Client: Which surface of the target does this minibinder cover? The target is a two-component LuxR-family transcriptional regulator from Burkholderiales, possibly just one domain of it.

Target sequence: MLRALQNHPTGNGIVPDAEPSPLSARETEILHLLAKGMSFNEIGEILTISPHTVTAHIKKIYRKLQVHSRGEAVYEASQMGLLHN

Starting binder: SEEELIRLYRRFNRIFDRIAERIDEIDEEAEEEEDEEERRRLINLYVRLQFRLFDIQDEVYRIYMRLLRRIRRANQ

A model of the two together, with the target as the first chain:
Amino acid sequence: MLRALQNHPTGNGIVPDAEPSPLSARETEILHLLAKGMSFNEIGEILTISPHTVTAHIKKIYRKLQVHSRGEAVYEASQMGLLHN
Amino acid sequence: SEEELIRLYRRFNRIFDRIAERIDEIDEEAEEEEDEEERRRLINLYVRLQFRLFDIQDEVYRIYMRLLRRIRRANQ
């Protein structure tokens, strides 16, 4: 029963060969908005970027932090000192 | 119950996989599409499905965290 929880929901499991990359300034802005609970559409409106651009940034943030969800992203960023709140 | 949470977890993963596959197909279709209006339609569909995919990942994470918390309490 507990073995089903080892792999996160990407269909791939774990991707251990990539080192975390530093976030760009734009990615850091988006991460702060995610931490405040903003929707993806609200993020696009606040930053004046297209929804398509938002999806690209979110995918890069998740990849660089090696996470698969907003909750994981915020938690990992907090642990790494990226959120300063 | 734990069994229900595990069934939901697996169900959302299957839904994730289907949407992810559809997104890949749409991405390829948009790259090949020469008509700008149709390409914009495909990109808009991609974005809607991608946002849905992100939402599913959030739900799966919530289920995963509930299961982990139950395991940790049982071990105390």

Consultant: The binder's second helix lies across a mostly helical patch, including target F40, P51, H52, T55, I58, K59 and Y62, and reaches the stretch from H68 to E72. All structures and effects here are computed, and none has been confirmed by experiment.

Client: Each variant is compared with the best design so far, the parent sequence. What does D27E do? Binder D27, in the first helix, has no stable contact with the target.

Consultant: It is predicted to stabilize the complex, so E27 is carried forward. The glutamate just grazes target K59. Its extra methylene may bring the negative charge nearer that lysine, though so faint a contact is a thin explanation.

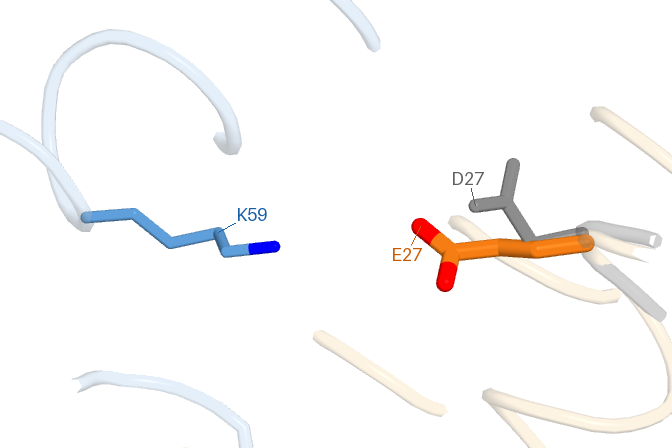
D27E beside target K59, with the old side chain gray, the new one orange and target residues blue. Here and below, any dashes link polar atoms that lie close in one sampled model; the description keeps to bonds found in a majority of the models.

Client: Binder Y61, in the second helix, rests against target S69, G71 and E72. What about Y61N?

Consultant: The calculation strongly disfavors it and cannot place the binder reliably. This parent sequence may depend on the broad ring lying over the target around G71, which asparagine cannot cover.

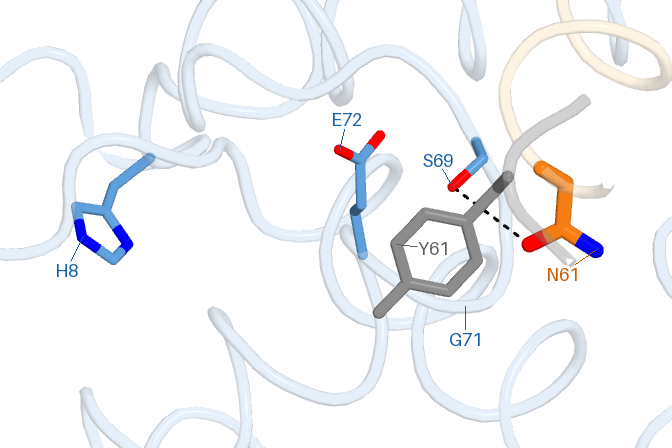
Y61N with target H8, S69, G71 and E72.

Client: And F54E? Binder F54 sits among target F40, T55, I58, K59 and Y62.

Consultant: That comes out far behind in the prediction, with no dependable binding mode. The site is largely nonpolar, so a carboxylate would probably give up its water for little return.

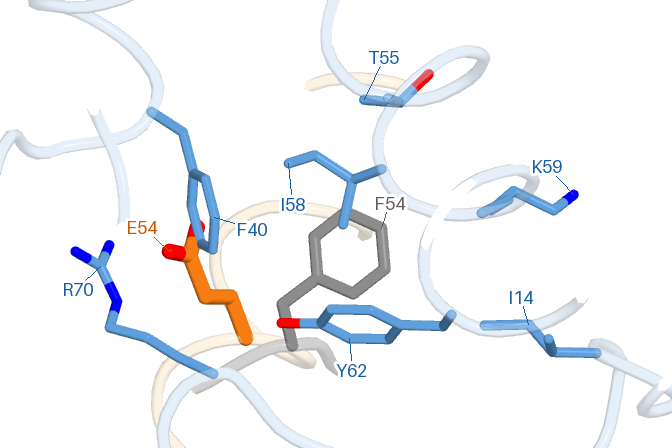
F54E laid onto the parent's pose, with target residues including F40, I58 and Y62.

Client: Y61R puts a positive charge where the tyrosine meets target S69, G71 and E72. How does it fare?

Consultant: It is a much poorer predicted binder, and its position is uncertain. Arginine could in principle pair with target E72, but that apparently does not make up for the ring.

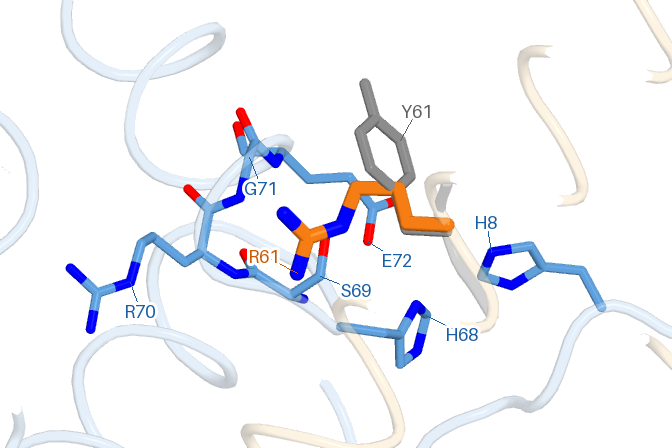
Y61R laid onto the parent's pose, with target residues including S69, G71 and E72.

Client: What about Y61T, a small branched residue against those same three target residues?

Consultant: It is predicted to destabilize the complex severely, leaving no trustworthy arrangement. Threonine is probably too short to span the patch, and it suits a helix less well.

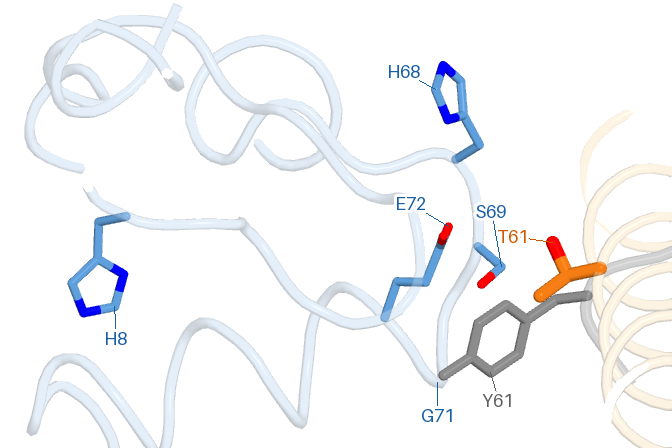
Y61T with target H8, H68, S69, G71 and E72.

Client: Y61Q offers that patch a longer, neutral side chain in place of the ring. What happens?

Consultant: This too falls far behind in the prediction, and the docking is unresolved. Reach alone seems insufficient, perhaps because a flexible amide offers less flat surface.

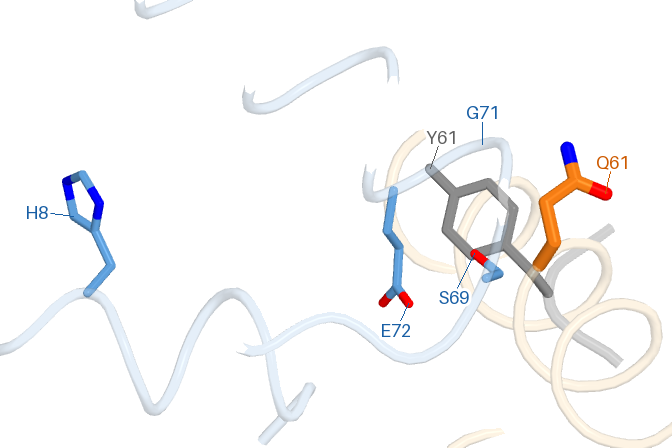
Y61Q with target H8, S69, G71 and E72.

Client: F54K puts lysine where the phenylalanine nestles against target F40, I58 and Y62. What is the result?

Consultant: It is heavily disfavored by the calculation, with no reliable placement. Both charges fare badly here, which suggests that the site needs nonpolar bulk. Lysine would also sit near target K59.

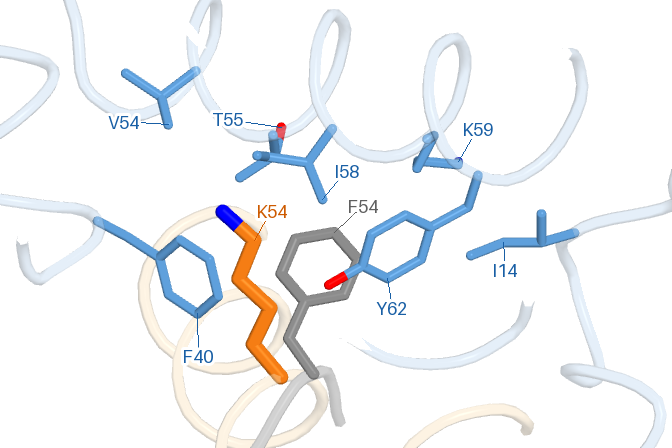
F54K laid onto the parent's pose, with target residues including F40, I58, K59 and Y62.

Client: How about Y61E, replacing the ring over target S69, G71 and E72 with an acid?

Consultant: It is a far poorer predicted binder, again without a settled position. Repulsion from target E72 may contribute, but the loss of the ring is what all these replacements of Y61 share.

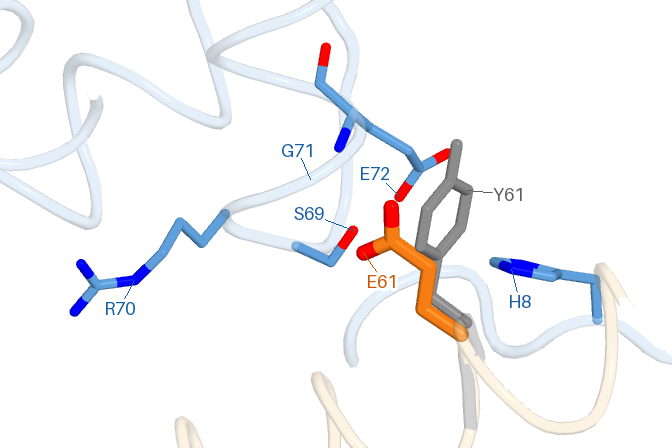
Y61E laid onto the parent's pose, with target residues including S69, G71 and E72.

Client: Binder Q57 leans on H68, in a target loop. What does Q57T do?

Consultant: It is predicted to destabilize the complex greatly, and no credible docking emerges. Threonine may fail to reach the loop, or its branching may strain the helix. The parent sequence still carries only D27E.

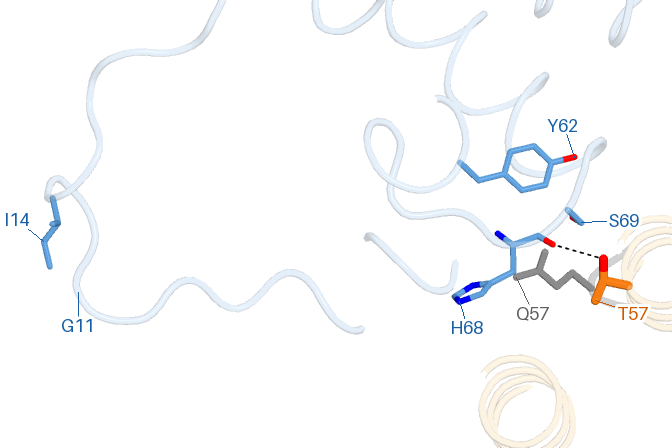
Q57T with target residues including Y62, H68 and S69.

Client: And L68Q? Binder L68, late in the second helix, has no consistent target contact.

Consultant: The prediction is essentially unchanged, and the replacement is not kept. Glutamine makes no lasting contact either, which probably explains the indifference. Binder L53 picks up a contact with target N12, without evident benefit.

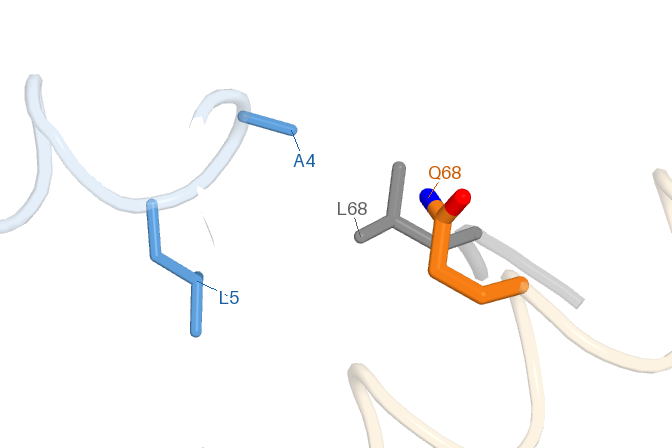
L68Q with target A4 and L5.

Client: Binder Y9, in the first helix, only brushes target L5. What about Y9E?

Consultant: It comes out far ahead in the prediction, making Y9E/D27E the parent sequence. E9 itself lies near target E72, a like charge, so its own contacts do not explain the gain. The binder shifts, however: its N13 now rests on target H68, its D17 hydrogen-bonds to that histidine, and its D24 forms a salt bridge with target K59. The likely benefit is that the first helix now helps hold the target.

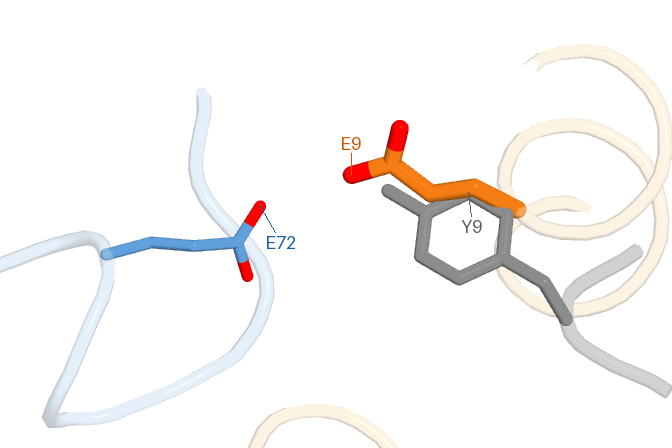
Y9E with target E72, the old binder laid onto the new pose.

Client: Binder F51 now contacts target F40, P51, V54 and T55. What does F51N do?

Consultant: The calculation disfavors it. Asparagine still touches target F40 and hydrogen-bonds to T55, but loses P51 and V54. Binder F54 also loses target T55, and binder D58 its salt bridge with target R70. Binder Y46 gains a contact with target T55 and binder Q50 a hydrogen bond to target K59, yet these apparently cannot offset the lost nonpolar packing.

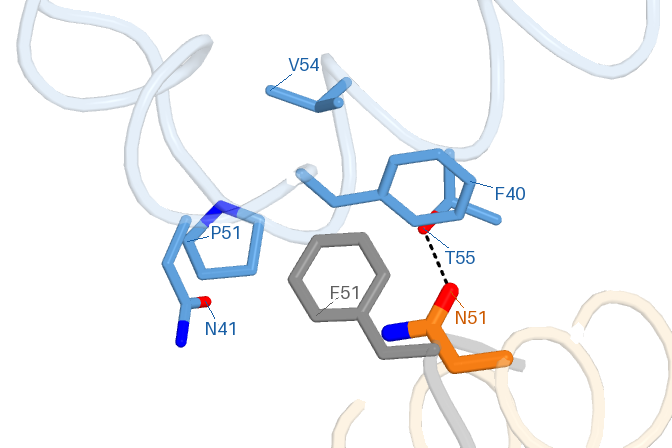
F51N with target F40, N41, P51, V54 and T55.

Client: What does Y61N do in this parent sequence, where the tyrosine still covers target S69, G71 and E72?

Consultant: It comes out about level in the prediction, and Y61 stays. Asparagine hydrogen-bonds to target S69 and touches S69 and E72, though not G71. The same replacement was strongly disfavored before Y9E, so the added first-helix contacts plausibly make the ring dispensable.

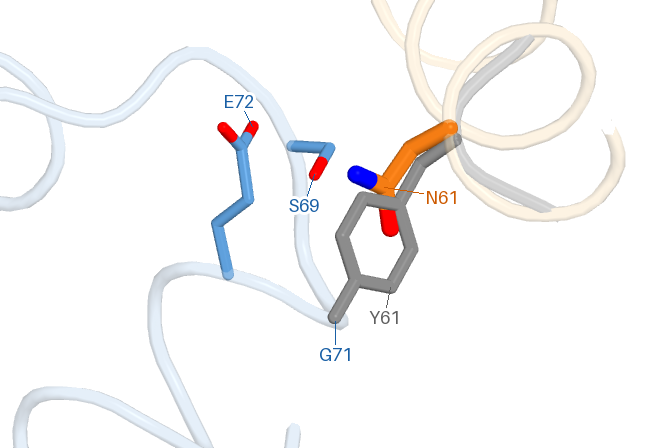
Y61N with target S69, G71 and E72.

Client: F54Y adds a hydroxyl to the ring that sits among target F40, T55, I58, K59 and Y62. How does that go?

Consultant: It is a poorer predicted binder. Tyrosine keeps target F40, I58 and Y62 but loses T55 and K59. Binder D58 gains packing against target R70, while binder Q50 loses target K59 and binder Q57 its hydrogen bond to the target's H68 backbone. The hydroxyl probably fits badly in this snug site and displaces the ring.

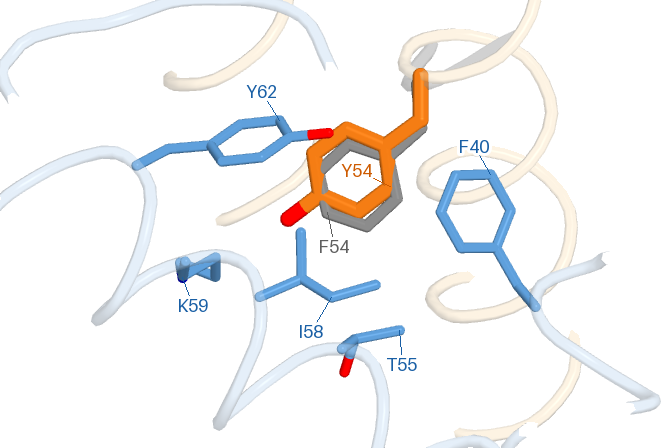
F54Y with target F40, T55, I58, K59 and Y62.

Client: And I6S? Binder I6 touched target M1 at the start but has no persistent contact now.

Consultant: The calculation is indifferent, so I6 remains. Serine makes no regular contact either, suggesting that this position lies outside the working interface.

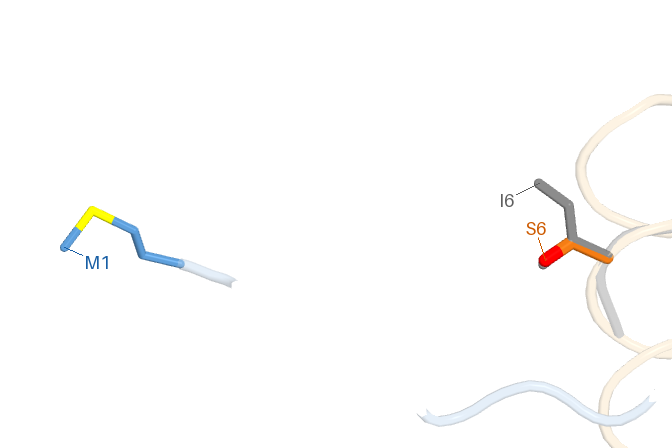
I6S with target M1.

Client: Binder V47 sits against target P51 and H52. What about V47L?

Consultant: Predicted stability hardly moves, and valine is retained. Leucine keeps both contacts. Binder E27 gains a salt bridge with target K59, and binder Y46 touches and hydrogen-bonds to target T55, while binder I43 loses target H52. The site seems to accommodate either aliphatic side chain.

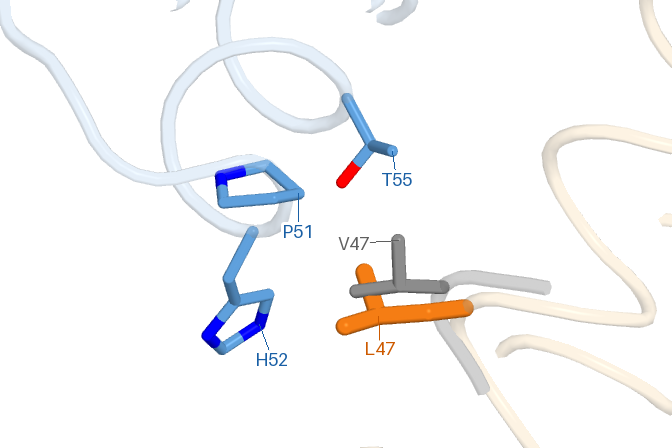
V47L with target P51, H52 and T55.

Client: How does F54E fare with Y9E present? The phenylalanine still contacts target F40, T55, I58, K59 and Y62.

Consultant: It is predicted to destabilize the complex drastically, and the binder again has no reliable position. The first-helix contacts apparently cannot compensate for a charge replacing this central ring.

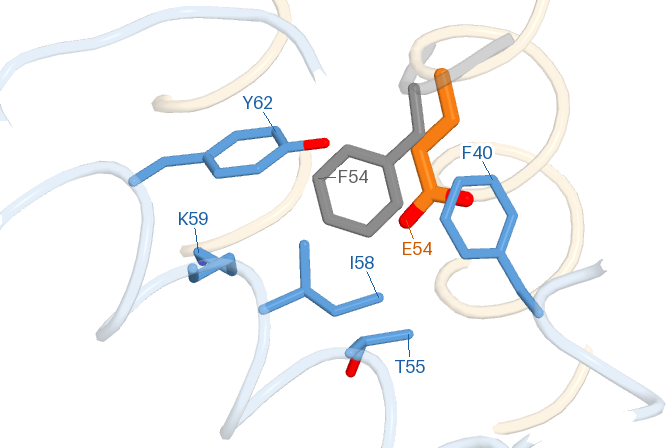
F54E laid onto the parent's pose, with target F40, T55, I58, K59 and Y62.

Client: Y61F removes the hydroxyl from the ring over target S69, G71 and E72. What follows?

Consultant: It is neither favored nor disfavored to any real degree, and is not adopted. Phenylalanine keeps those contacts and adds target M1, so the hydroxyl appears to contribute little.

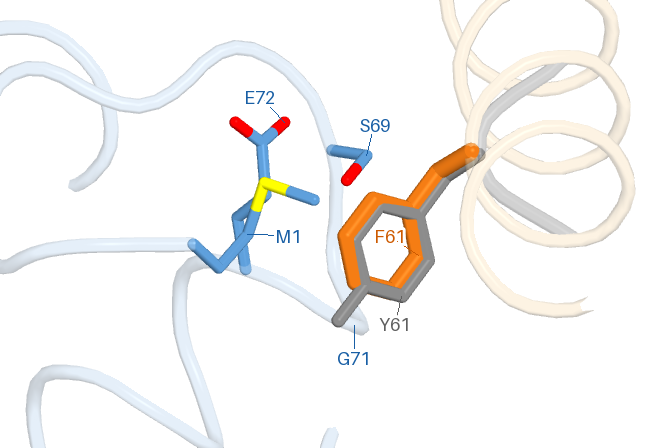
Y61F with target M1, S69, G71 and E72.

Client: Which design is best overall?

Consultant: Y9E/D27E, a far better predicted binder than the start, with a confidently modelled interface in which binder E27 hydrogen-bonds to target H52.

Its sequence is: SEEELIRLERRFNRIFDRIAERIDEIEEEAEEEEDEEERRRLINLYVRLQFRLFDIQDEVYRIYMRLLRRIRRANQ

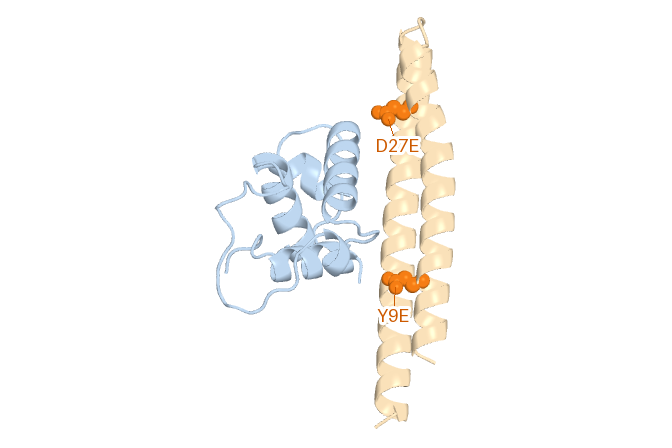
The whole final complex, with the target pale blue, the binder pale orange and the side chains that differ from the start as orange spheres.

Client: What does this target want from a binder?

Consultant: The predictions favor a nonpolar center on the second helix: phenylalanine at binder position 54 against target F40, I58 and Y62, phenylalanine at 51 beside it, and valine or leucine at 47 over target P51 and H52. Polar residues border it, with binder Q57 at target H68 and binder D58 at target R70, although D58 itself is never varied.

They also favor glutamate at binder positions 9 and 27, with a pose in which binder N13, D17 and D24 engage target H68 and K59. With that support, position 61 accepts tyrosine, phenylalanine or asparagine; without it, every replacement tried there is strongly disfavored. Binder positions 6 and 68 seem to matter little. The calculations argue against a charge or even an added hydroxyl at 54, asparagine at 51 and, at least before Y9E, threonine at 57.